Scientist: The target is a universal stress protein from Accumulibacter sp.: MNPHWLLPVDGSLAALRAVDHALGEVLGATTAPAISLVNVQRPLPSDITRFVSGTVVHDYHHDTGETALADARARLEDAGVAYSEHVLVGEAAPTISNFARENGCTLIIMGSRGLGTVSGILLGSVTSRVVHLTDLPVVVVK
The starting binder is a nanobody, numbered sequentially along its chain: QVQLVESGGGLVQVGGSLRLSCVVSGSISNIEAMGWYRQAPGKRREMVADIFIGSITIYAGSVKGRFTISRDNAKKTSYLQMNNVKPEDTGVYYCRLLSDSKYWGQGTQVTVSS
Where does it sit?

Colleague: Every structure and outcome here is computed, not measured. The site is mostly helical, with the target's hydrophobic Ile48, Phe51, Val56 and Tyr60 flanked by acidic Asp47, Asp59 and Asp63. The nanobody's CDR2 covers much of the hydrophobic patch, CDR1 meets a target loop at Val52 and Ser53, and CDR3 reaches Asp63. Framework Arg44 pairs with the target's Asp71.

Scientist: The first round changes serine 101 to glycine, in the binder's CDR3. What happens?

Colleague: Predicted affinity stays about level. Neither residue makes a steady contact with the target, so the starting design remains the running best.

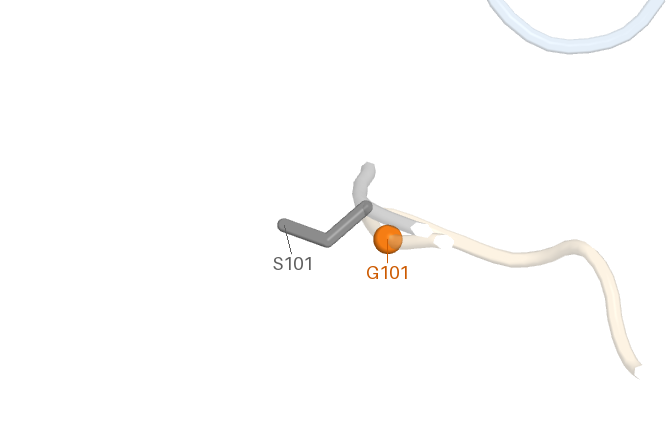
Serine 101 to glycine, with no target residue near enough to draw; close-ups show old side chains gray, new ones orange and target residues blue. Each close-up shows one of several predicted models, with close polar atoms joined by dashes; a bond that most other predictions lack is treated as absent in the text.

Scientist: What about glutamate 32 to aspartate in CDR1, phenylalanine 52 to serine and isoleucine 58 to leucine in CDR2, and leucine 98 to isoleucine in CDR3?

Colleague: Predicted affinity falls sharply, and no reliable pose emerges. In the running best, Glu32 hydrogen-bonds to the side chain and backbone of the target's Ser53, while Phe52 lies against Leu44, Ile48 and Tyr60. Ile58 touches Ile48, and Leu98 touches Val56 and Tyr60. Shortening the acid or removing the ring could be costly, but the replacements can't be separated.

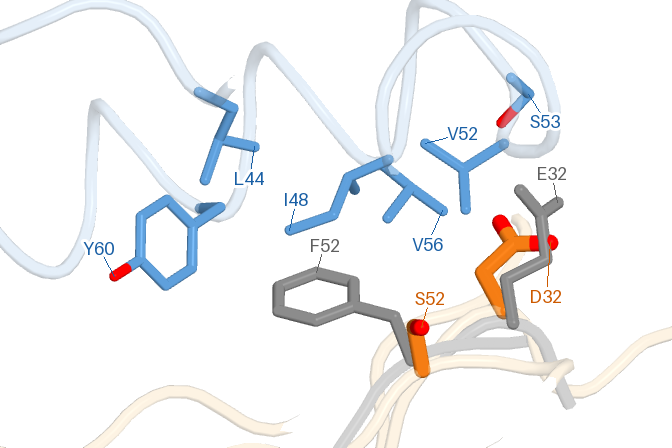
Phenylalanine 52 to serine and glutamate 32 to aspartate, overlaid on the earlier pose near target Ile48, Ser53 and Tyr60.

Scientist: And alanine 33 to valine in CDR1, with serine 99 to threonine in CDR3?

Colleague: Predicted affinity rises, making this the running best. Both positions only graze the target's Val56, before and after. Elsewhere, binder Asp50 gains a hydrogen bond to Tyr60 and Leu98 reaches Asp59, while Arg44 loses contact with Thr67. The branched side chains may settle the loops, though neither can be credited alone.

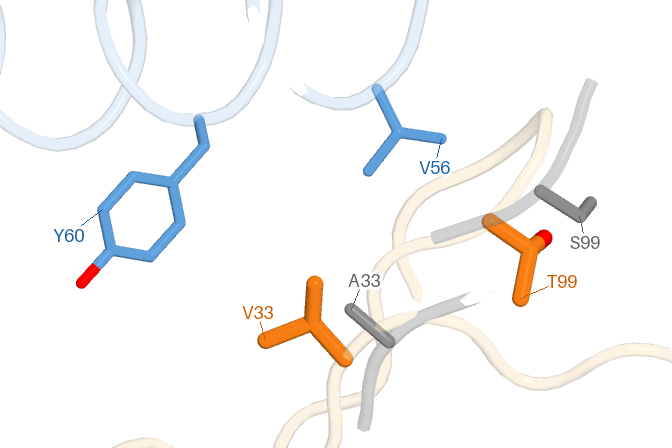
Serine 99 to threonine and alanine 33 to valine, with target Val56 and Tyr60.

Scientist: Next is leucine 98 to arginine.

Colleague: Here predicted affinity rises. The leucine rested against the target's Val56, Asp59 and Tyr60. Arginine keeps the Tyr60 contact and trades the others for a salt bridge with Asp63. Its long stem and charged tip seem suited to a spot where an aromatic ring borders an acid. Arg98 joins the running best.

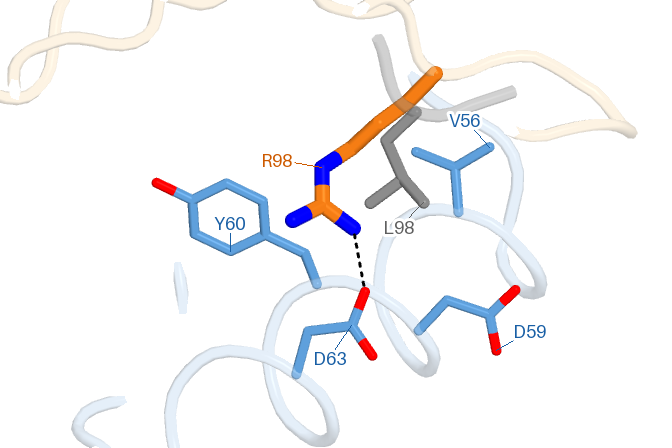
Leucine 98 to arginine, with target Val56, Asp59, Tyr60 and Asp63.

Scientist: How does phenylalanine 52 to tyrosine fare, with threonine 99 to serine?

Colleague: Predicted affinity falls steeply, with no dependable placement, so both are dropped. Tyrosine adds a hydroxyl to a ring surrounded by the target's Leu44, Ile48 and Tyr60, where it may be hard to accommodate. Ser99 was tolerated at the start, which points toward the tyrosine without proving it responsible.

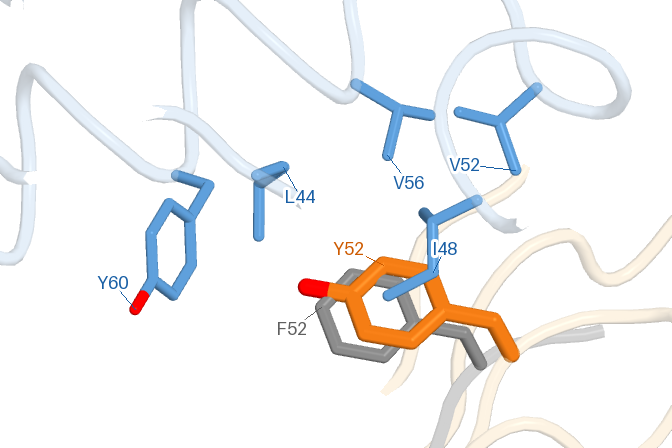
Phenylalanine 52 to tyrosine, with target Leu44, Ile48 and Tyr60.

Scientist: Suppose phenylalanine 52 to tyrosine and threonine 99 to serine come with aspartate 50 to glutamine, in CDR2, and arginine 98 to valine.

Colleague: Again predicted affinity falls a long way, and the pose is uncertain. Valine cannot form Arg98's salt bridge with the target's Asp63, and glutamine changes the length and charge of Tyr60's hydrogen-bond partner. Since the other pair already fared poorly, this says little about either addition. None is kept.

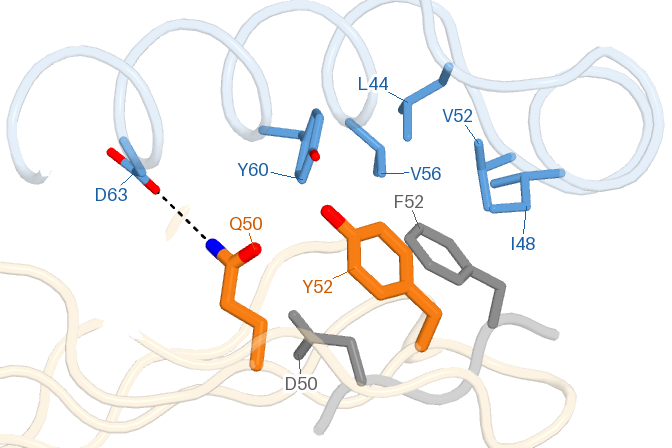
Phenylalanine 52 to tyrosine and aspartate 50 to glutamine, with target Ile48, Tyr60 and Asp63.

Scientist: What does valine 33 to glutamate do by itself?

Colleague: It brings a large fall in predicted affinity, leaving no trustworthy pose. Val33 only brushes the target's Val56, so lost contact hardly explains it. Perhaps a longer, charged side chain fits badly beside that hydrophobic residue, on an already acidic face. Valine stays.

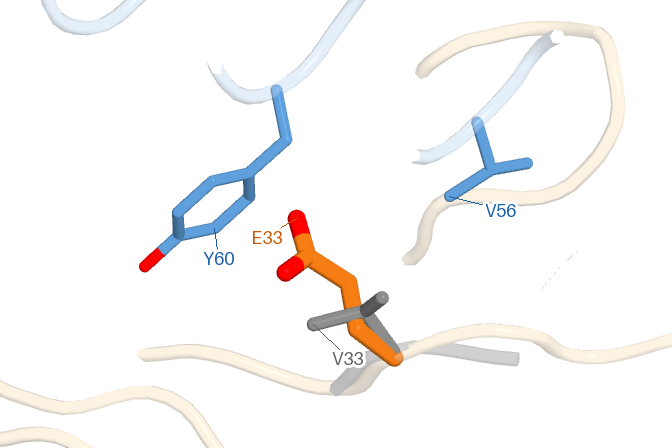
Valine 33 to glutamate, overlaid on the earlier pose near target Val56 and Tyr60.

Scientist: Then glutamate 32 to arginine, valine 33 to leucine, aspartate 50 to leucine and isoleucine 58 to leucine?

Colleague: Predicted affinity falls heavily, and the set is discarded. The binder cannot be placed with confidence. Position 32 reverses its charge beside the target's Ser53, and Leu50's side chain cannot hydrogen-bond to Tyr60. Ile58, which by now also leans on Tyr60, changes shape, and position 33 grows. Any of these could contribute.

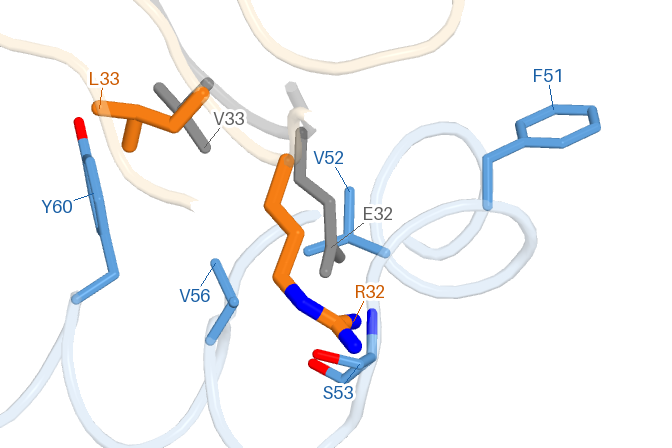
Glutamate 32 to arginine and valine 33 to leucine, overlaid on the earlier pose near target Val52, Ser53 and Val56.

Scientist: What comes of aspartate 50 to valine, with lysine 102 to asparagine in CDR3?

Colleague: A steep fall in predicted affinity, without a clear pose, so neither is carried forward. Valine gives up the hydrogen bond to the target's Tyr60. Lys102 lay against Asp59 and formed a salt bridge with Asp63, which neutral asparagine cannot do. Their separate effects are unknown.

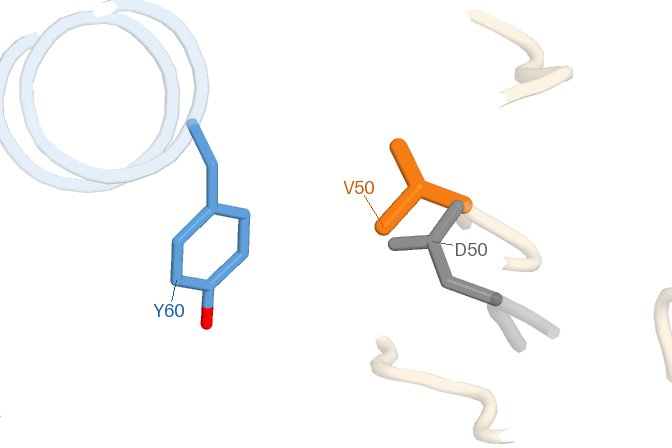
Aspartate 50 to valine, with target Tyr60.

Scientist: Now take glutamate 32 to glutamine, phenylalanine 52 to leucine, threonine 99 to isoleucine and lysine 102 to phenylalanine.

Colleague: Predicted affinity falls far below the running best, which stands. No convincing complex forms. The binder loses charges facing the target's Ser53 and Asp63, loses the ring beside Ile48 and Tyr60, and adds bulk near Val56. That is too much at once to assign blame.

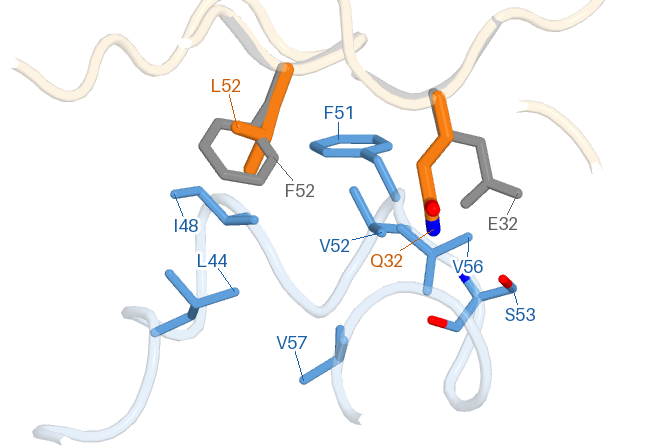
Glutamate 32 to glutamine and phenylalanine 52 to leucine, overlaid on the earlier pose near target Ile48, Ser53 and Val56.

Scientist: And aspartate 50 to asparagine alone?

Colleague: Predicted affinity falls sharply, so aspartate stays. Asn50 still touches the target's Tyr60, but the hydrogen bond disappears, as does binder Ile58's contact with that ring. The two side chains are nearly the same size, which suggests the carboxylate matters, probably as a strong acceptor for the tyrosine hydroxyl. That fits the glutamine, leucine and valine variants too.

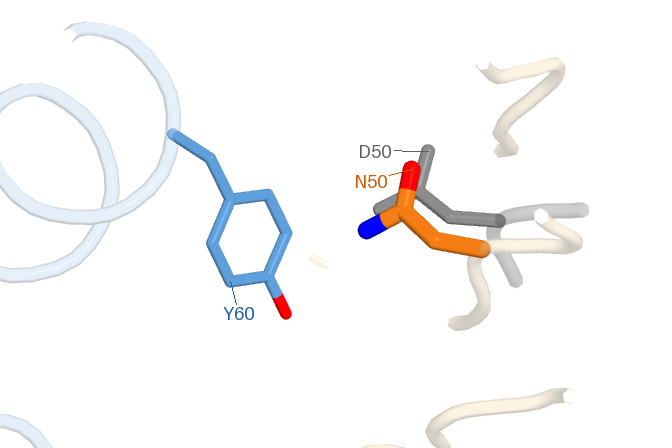
Aspartate 50 to asparagine, with target Tyr60.

Scientist: How about glutamate 32 to phenylalanine with lysine 102 to arginine?

Colleague: The fall in predicted affinity is large, the pose is unresolved, and both are set aside. Arginine preserves the positive charge near the target's Asp63, whereas phenylalanine's ring cannot reproduce the hydrogen bonds to Ser53. Position 32 is the likelier cause, though it isn't isolated.

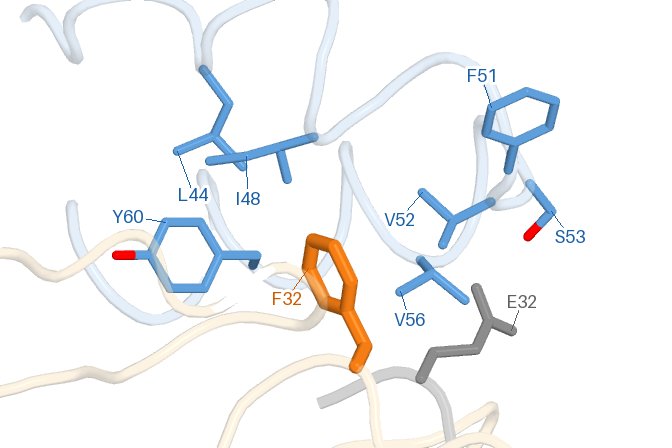
Glutamate 32 to phenylalanine, with target Val52, Ser53 and Val56.

Scientist: What follows from valine 33 to serine and lysine 102 to leucine?

Colleague: Predicted affinity falls markedly, with no credible pose, and the running best holds. Serine puts a polar group beside the target's Val56, while leucine puts a hydrophobic one beside Asp59 and Asp63. Either might be a mismatch.

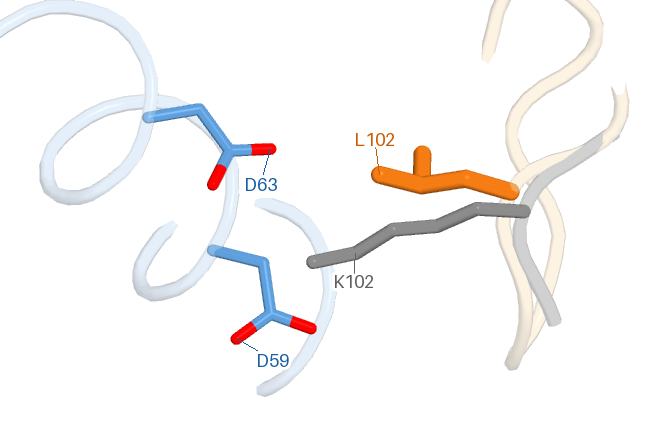
Lysine 102 to leucine, overlaid on the earlier pose near target Asp59 and Asp63.

Scientist: And isoleucine 56 to proline, in the binder's CDR2?

Colleague: Predicted affinity rises, and proline enters the running best. It touches the target's Asp47 and Ile48 just as isoleucine did, while binder Glu32 gains packing against Ser53. Proline may favor a useful loop shape, but the local contacts don't explain the gain.

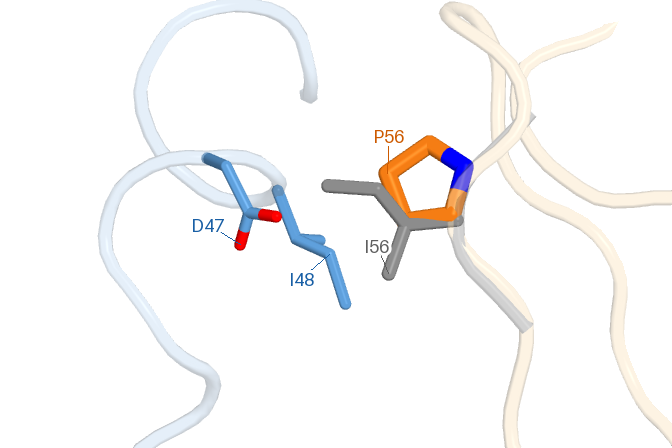
Isoleucine 56 to proline, with target Asp47 and Ile48.

Scientist: What about isoleucine 53 to methionine, serine 55 to aspartate and proline 56 to serine, all in CDR2, plus lysine 102 to serine?

Colleague: Together they make predicted affinity rise, and all are kept. Ser56 retains the contact with the target's Ile48 and now hydrogen-bonds to Asp47, plausibly a better match for that acid. Met53 lies against Phe51, as isoleucine did, and position 55 still has no steady partner. Ser102 gives up lysine's contacts, so its salt bridge is dispensable here, perhaps because binder Arg96 and Arg98 both pair with Asp63. No single replacement can take the credit.

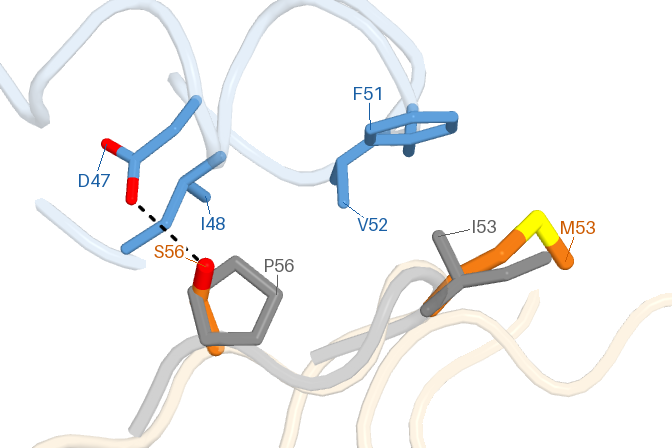
Proline 56 to serine and isoleucine 53 to methionine, with target Asp47, Ile48 and Phe51.

Scientist: Which design is best overall?

Colleague: That last one, with a confidently modelled interface and predicted affinity far above the start: QVQLVESGGGLVQVGGSLRLSCVVSGSISNIEVMGWYRQAPGKRREMVADIFMGDSTIYAGSVKGRFTISRDNAKKTSYLQMNNVKPEDTGVYYCRLRTDSSYWGQGTQVTVSS

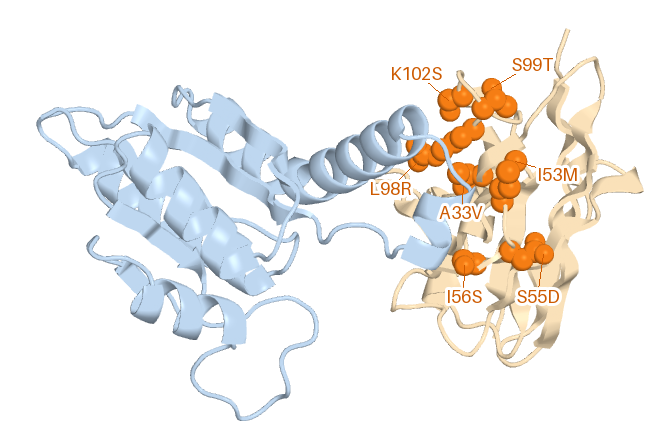
The final complex, with the target pale blue, the binder pale orange and side chains that differ from the start as orange spheres.

Scientist: So what does this target want from a binder?

Colleague: The predictions favor hydrophobic cover in the middle and matched polar groups around it. Binder Phe52 and Ile58 cover the target's Ile48 and Tyr60, and Met53 meets Phe51. Asp50 hydrogen-bonds to Tyr60, and Glu32 to Ser53. Arginines at 96 and 98 answer Asp63, while Arg44 answers Asp71. Compact side chains do well elsewhere: valine at 33, threonine at 99, and proline or serine at 56.

The clearest things to avoid are glutamate at 33 and loss of the carboxylate at 50, even to asparagine. The predictions also favor keeping Glu32 and Phe52, though those were only ever replaced alongside other residues.